Varying a nanobody against a DUF722 protein

Our target is a DUF722 domain-containing protein from Lactobacillales: MKKSNFKYIEDLIRKHRYIEQIINKRVNELMAPYREDVDQNIGGSSGGFISNTTEKMALIVSEDLQLKHIKAVDSILTKIIDNLPEEHRKIIELRYWSKRRNITWAWVSMHSCYSERACYKIRDKVVMDIYDQMIEKGLIVQF

Our starting binder is this nanobody: DVQLVESGGGLVQPGGSLRLSCAASESIFLFSTMAWYRQGPGEQRELVAVIAPWGSTKYADSVKGRFTISRDNAKNMVYLLMSNLRPEDTAVYYCNRVGGSPWGQGTQVTVSS

Structure prediction before any mutation:
């Protein structure tokens, strides 16, 4: 794995807690040009047809390739992190999601039941598992 | 509310170096392939270099070996290190995500002979 790929996956882990916010912001951006024209008949109860504007907005959101990509990445991160043993997940939380700045692996080791070397092994396994899933699904492409 | 702010341009001698910066305020920056483009007087905007979120890069043949694109995903920054500059590199330089709109103001690079 290239150093830049490793760093990218670490950046994804750091942002994991905020990916739902990123998704919501992207949805709002896709819908913004059409909000002035939105038909209030959302839900399709007025004679069996959704309005052209409402249907158009739903199709734009559902077909956005960038949004599909972000959701696929989020699914991988969620699956791998949520299936970690609790003690391994704690290391990820301490390193990447602490409010404290300048977290070192030595500090993480001191606040866990693992040596610094064991913390590196746990990190590397998590990063590699995410990487392998992203490669398999075509979400990282070398050119 | 895409906000692209290019900076670091200027006047340089042939053979000189410049480092361009791009602050990209985009919600999807971490997931976007970013690029530098340039536009000379009376010319169409042309692709100079691209960089994927995971760090893969590709360059136009005219700048390969002289220019280096890089990014900092934590800071939403993209950079272009230009070395061994030539008069034909004179242009306004723009950054954007590939397929993105709108464009920033760009930054002028002038290489005087």
């Amino acid at each position: 794995m290239k150093k830049s790929n490793f760093k990218y996956i670490e950046d994804l882990i750091r942002k994991h807690r905020y990916i739902e916010q990123i998704i919501n912001k992207r949805v709002n951006e896709l819908m913004a040009p059409y909000r002035e024209d939105v038909d209030q008949n959302i839900g399709g109860s007025s004679g069996g047809f959704i309005s052209n504007t409402t249907e158009k907005m739903a199709l734009i959101v559902s077909e956005d390739l960038q949004l599909k990509h972000i959701k696929a990445v989020d699914s991988i991160l969620t699956k791998i992190i949520d299936n970690l043993p609790e003690e391994h997940r704690k290391i990820i939380e301490l390193r990447y999601w602490s409010k404290r700045r300048n977290i070192t692996w030595a500090w993480v080791s001191m606040h866990s039941c693992y040596s610094e070397r064991a913390c590196y092994k746990i990190r590397d396994k998590v990063v590699m598992d995410i990487y392998d899933q992203m490669i398999e699904k075509g979400l990282i492409v070398q050119f | 509310d895409v906000q692209l702010v290019e900076s670091g341009g200027g006047l340089v001698q042939p053979g000189g170096s410049l480092r361009l910066s791009c602050a990209a305020s985009e919600s999807i920056f971490l997931f976007s392939t970013m690029a530098w483009y340039r536009q000379g007087p009376g010319e169409q905007r042309e692709l100079v270099a691209v960089i994927a979120p995971w760090g893969s890069t590709k360059y136009a043949d005219s700048v390969k070996g002289r220019f280096t694109i890089s990014r900092d995903n934590a800071k939403n920054m993209v950079y272009l290190l230009m070395s061994n500059l030539r008069p034909e590199d004179t242009a306004v330089y723009y950054c954007n995500r590939v397929g993105g709109s709108p464009w920033g103001q760009g930054t002028q690079v002038t290489v005087s002979s």

We number each chain sequentially, without antibody conventions. The binder's CDR1 lies on a helical patch that includes target L12, I22, Q66 and I70, while CDR2 meets target Y8 and the tail ending at F143. Every structure and outcome here comes from computation rather than measurement. We compare each variant with the best design so far, the reference.

We begin with F31Y in CDR1 and V98I in CDR3, and the predicted interface is better than the reference's. Tyrosine stays against target L12, I22 and I70 and keeps the backbone hydrogen bond to Q66, but leaves H69 and V73. Position 98 has no steady contact either way, while binder W54 gains target L139. We cannot divide the credit, and both changes carry forward.

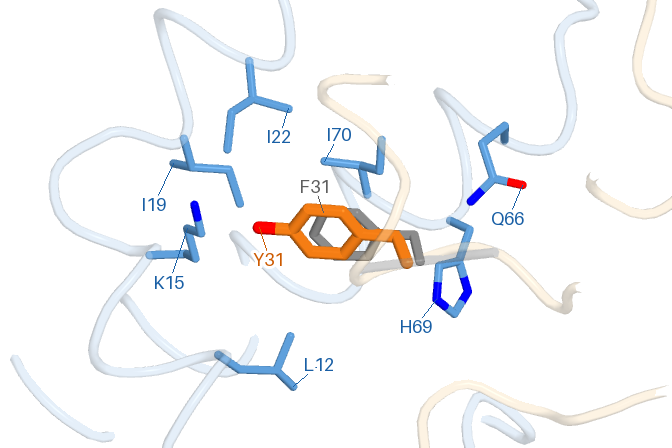
F31Y near target L12, I22 and I70, with the old side chain gray, the new one orange and target residues blue. The close-ups each come from a single predicted structure, whose polar contacts are dashed; the discussion ignores those that don't recur across predictions.

Next come P53V and S56D in CDR2, predicted to bind far more loosely. In the reference, P53 rests on target Y8, and S56 touches F143 and hydrogen-bonds to Q142. The variant cannot be placed reliably, so we have no new contacts to read.

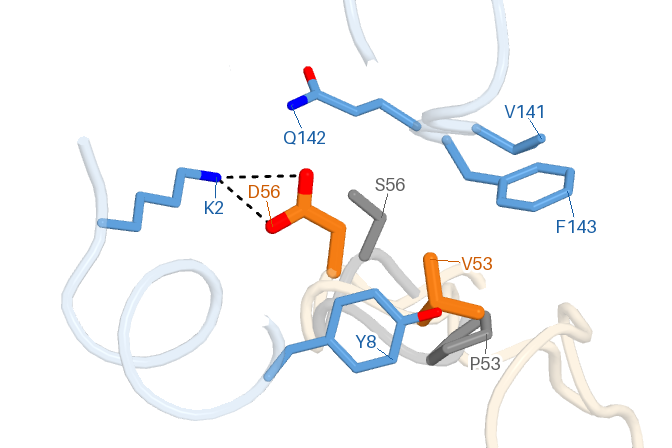
P53V and S56D with target Y8, Q142 and F143.

Carrying I28V and P53E, the modelled complex appears much less stable. Again its position is uncertain. Valine shortens a CDR1 side chain that lay against target R26, Q66 and I70, and glutamate replaces the rigid proline beside Y8. Either could be responsible.

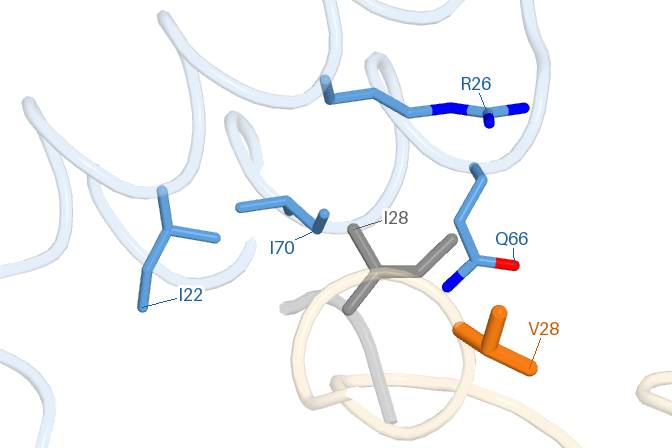
I28V, laid onto the earlier pose, with target R26, Q66 and I70.

With S56D alone, the binder is expected to bind more tightly. Aspartate trades the hydrogen bond to target Q142 for one to the F143 backbone and adds a salt bridge to K2, although binder W54 loses L139. Pairing those charges plausibly explains the gain, and suspicion for the earlier loss falls on P53V. S56D joins the reference.

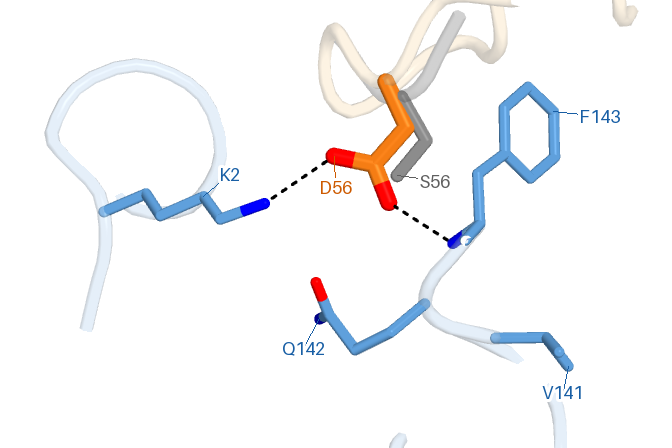
S56D with target K2, Q142 and F143.

For Y31I with A52T, the prediction is worse. Isoleucine touches target Q66, H69 and I70 but misses L12, I19 and I22, which the reference's tyrosine reaches. Threonine still meets F143, as alanine did, but binder D56 loses its backbone partner there. Either change could contribute.

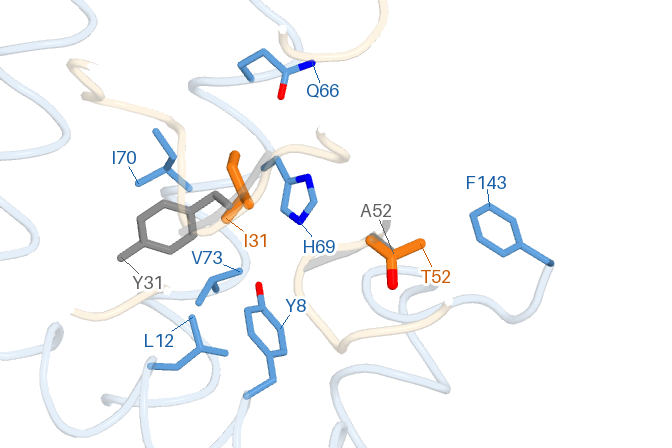
Y31I and A52T with target L12, I70 and F143.

The binder with S32F, in CDR1, is predicted to underperform the reference badly. Serine's hydrogen bond to target Q66 gives way to nonpolar contact, the binder shifts, and its I28 loses Q66. The ring seems hard to accommodate among these particular neighbors.

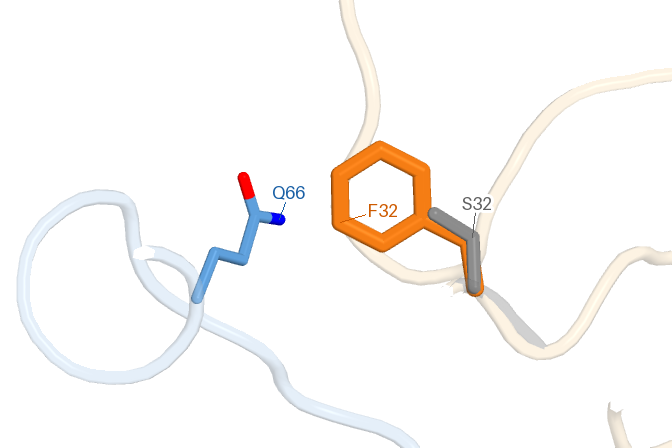
S32F with target Q66, the old binder laid onto the new pose.

With S32G, the computed interface is worse than the reference's. Glycine only grazes target H69, and binder I28 comes away from R26 and Q66. New contacts with target E29 apparently do not make up for this and the missing hydrogen bond to Q66.

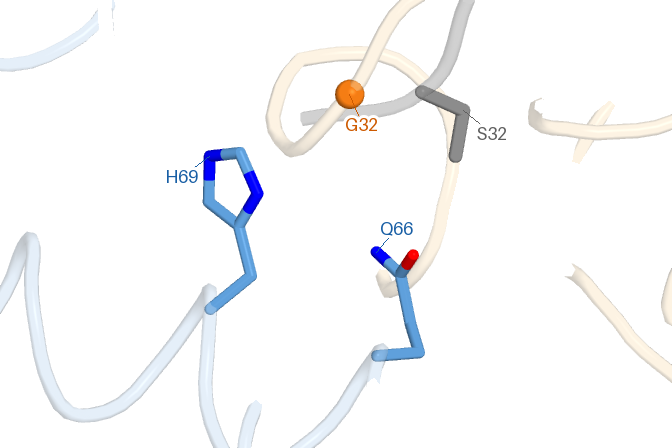
S32G with target Q66 and H69.

Now take I28L with S32F, whose predicted binding is about indistinguishable from the reference. Leucine keeps target I70 and swaps R26 and Q66 for I22, while F32 lies against Q66. Binder E26 gains a salt bridge to target R26, and binder S27 a backbone hydrogen bond to K15. Leucine's different branching seems to make the ring tolerable.

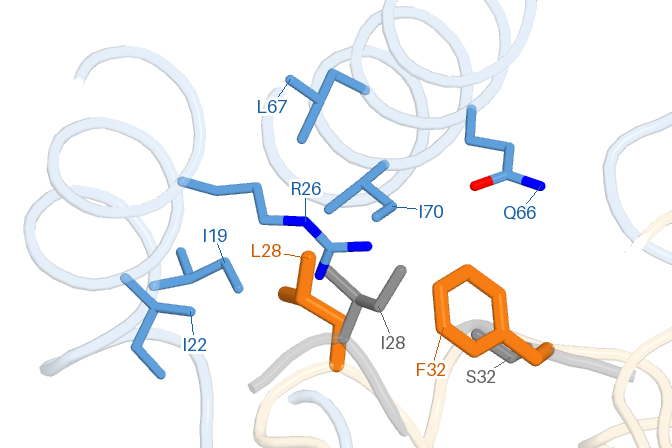
I28L and S32F with target I22, R26, Q66 and I70.

Carrying M34W in CDR1, the modelled complex appears about as stable as the reference. Neither methionine nor tryptophan touches the target steadily. This position usually points into a nanobody's core.

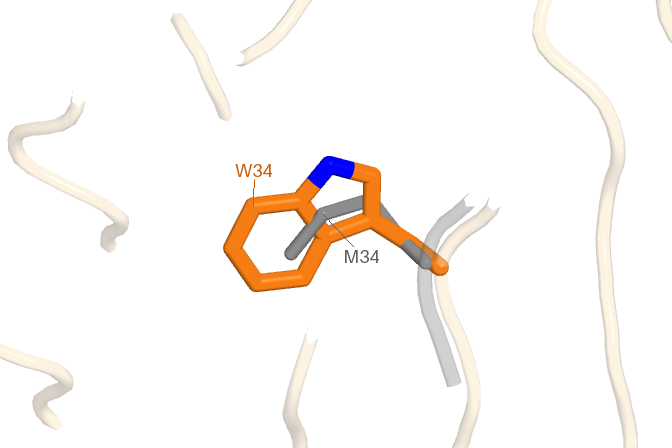
M34W, with no target residue close enough to be drawn.

With I28L and M34W together, the binder is expected to hold about as tightly as the reference. Leucine meets the same target residues as isoleucine, R26, Q66 and I70, and W34 meets none. The binder shifts and its R97 reaches Q66, without evident benefit.

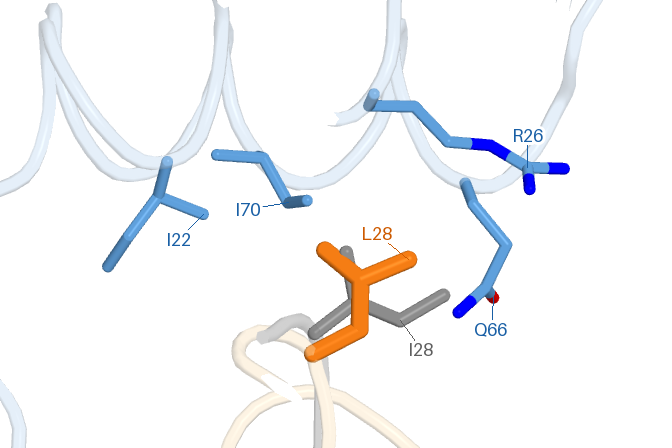
I28L with target R26, Q66 and I70.

For I28L, S32F and M34W combined, the prediction is better. L28 lies against target I22, R26 and I70, and F32, replacing serine's hydrogen bond, covers both Q66 and I70. Binder E26 and S27 bond to target R26, S27 also bonds to K15, and binder R97 no longer crowds the like charge of R26. W34 still makes no steady contact, yet the same pair without it only broke even, so it may shape the loop from within. All three carry forward.

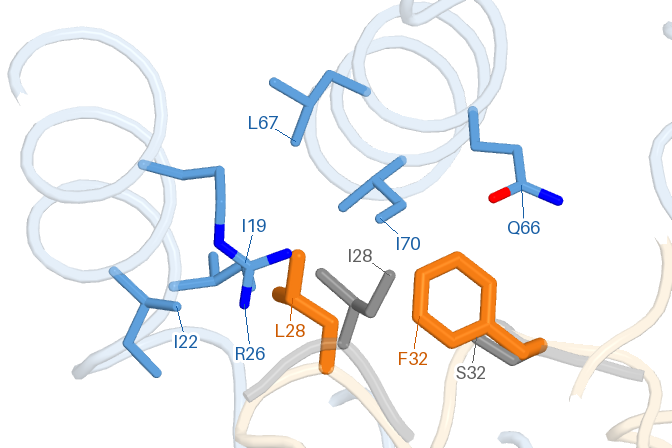
I28L and S32F with target I22, R26, Q66 and I70.

The binder with S27E and L28Y is predicted to fall far short of the reference. Tyrosine reaches further than leucine, adding target K25 and E29. But glutamate loses serine's hydrogen bonds to K15 and R26, binder E26 loses its salt bridge, and binder R97 again nears target R26. The disrupted polar network probably outweighs the extra packing.

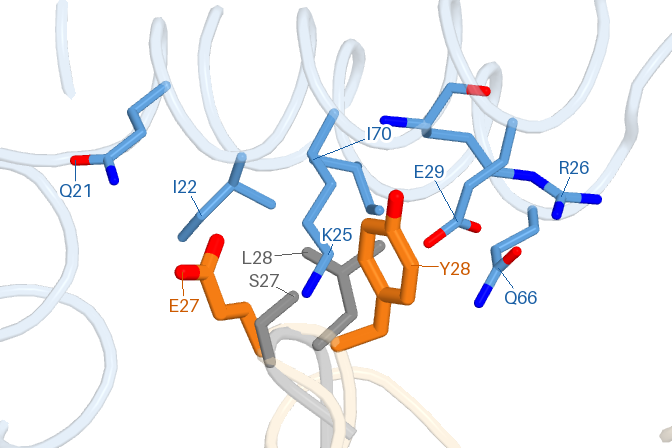
S27E and L28Y with target I22, K25, R26 and E29.

With T57G in CDR2 and R97Y in CDR3, the computed interface is far worse. Position 57 only brushes target F143, before and after. Tyrosine loses arginine's hydrogen bond to Q66, while binder S27 loses R26 and F32 loses I70. Arginine may brace CDR1, though glycine could also loosen CDR2.

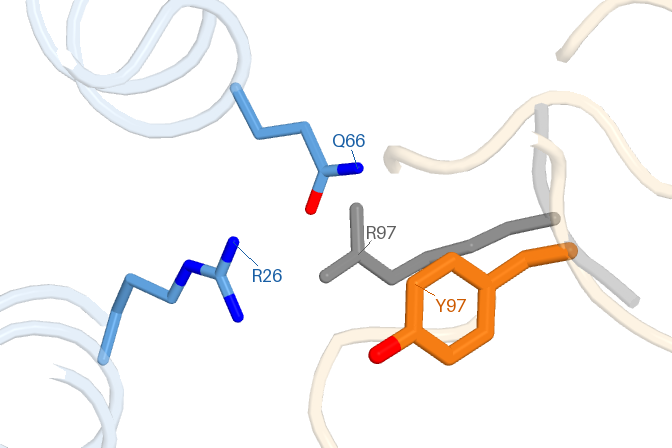
R97Y with target R26 and Q66.

Consider P53R with D56E, predicted to be much looser than the reference. No dependable arrangement emerges to replace proline's contact with target Y8 or aspartate's with K2 and F143. Glutamate keeps the charge, and every proline replacement has coincided with such a loss, suggesting that its rigidity matters.

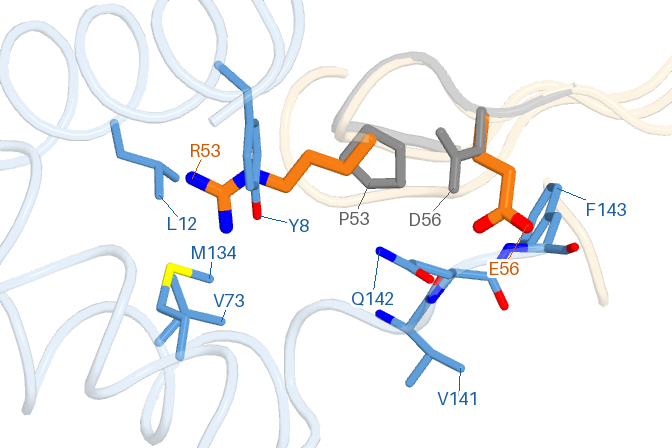
P53R and D56E, laid onto the earlier pose, with target Y8 and F143.

Carrying L30F, Y31L and R97N, the modelled complex appears far less stable. F30 keeps target L12 and K15 but loses Y8 and D11. L31 touches H69 and I70, giving up L12, K15 and I19, and N97 loses Q66. The whole binder shifts, and we cannot single out a cause.

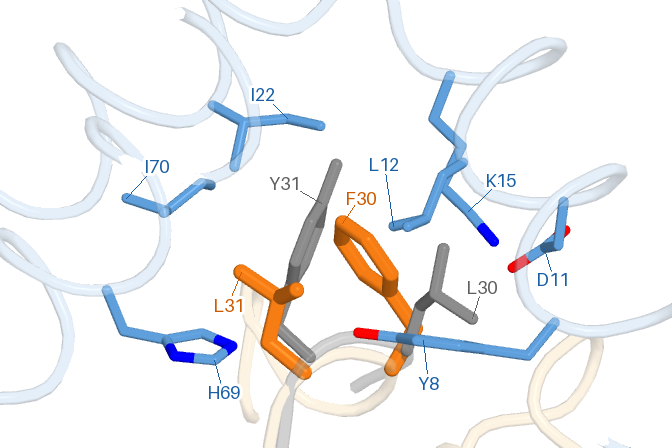
L30F and Y31L with target Y8, L12, K15 and I70.

With F32V, R97T and I98V, the binder is expected to bind much less tightly. V32 keeps target Q66 but loses I70, T97 merely skims Q66 where arginine hydrogen-bonded, and V98 loses even isoleucine's faint touch there. The bonds from binder E26 and S27 vanish too. Shortening these side chains together seems to unsettle CDR1.

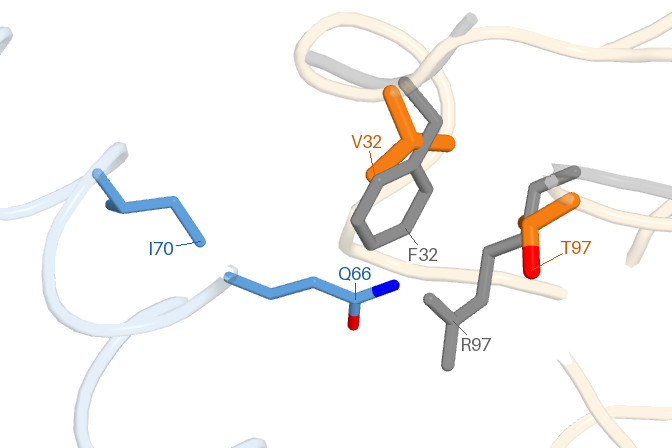
F32V and R97T with target Q66 and I70.

The best design therefore carries I28L, F31Y, S32F, M34W, S56D and V98I. It is predicted to bind far better than the start, with a confidently modelled interface: DVQLVESGGGLVQPGGSLRLSCAASESLFLYFTWAWYRQGPGEQRELVAVIAPWGDTKYADSVKGRFTISRDNAKNMVYLLMSNLRPEDTAVYYCNRIGGSPWGQGTQVTVSS

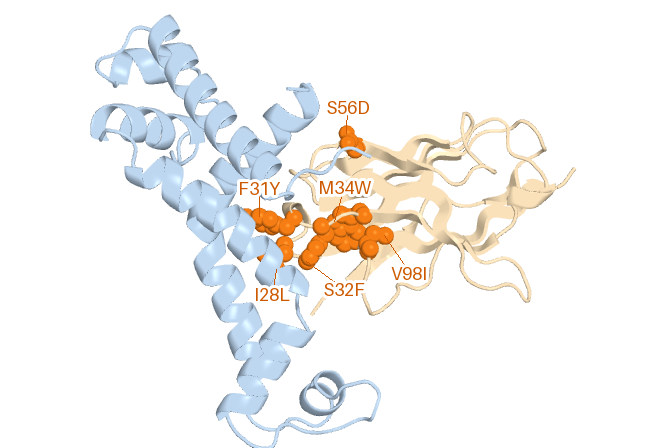
The final complex, with the target pale blue, the binder pale orange and side chains that differ from the start as orange spheres.

So what does this target want? On its helices, the predictions favor nonpolar and aromatic side chains: binder L28 against target I22 and I70, L30 against Y8 and L12, Y31 reaching L12 and I19, and F32 over Q66 and I70. That last ring is favored only in company with L28 and W34. At the rim they favor an acid at binder 26 and a small hydrogen-bonding serine at 27, both facing target R26, with arginine at 97 bonding to Q66.

In CDR2, they favor proline at 53 against target Y8 and aspartate at 56 pairing with K2. Binder W54 lies against target Y8, I140 and V141 in the models, though it was never varied.

The predictions argue against glycine at binder 32, or phenylalanine there on its own. They also disfavor replacing P53 or R97, putting aliphatic residues at 31, and enlarging 27 and 28 together, although those changes were only tried in combinations.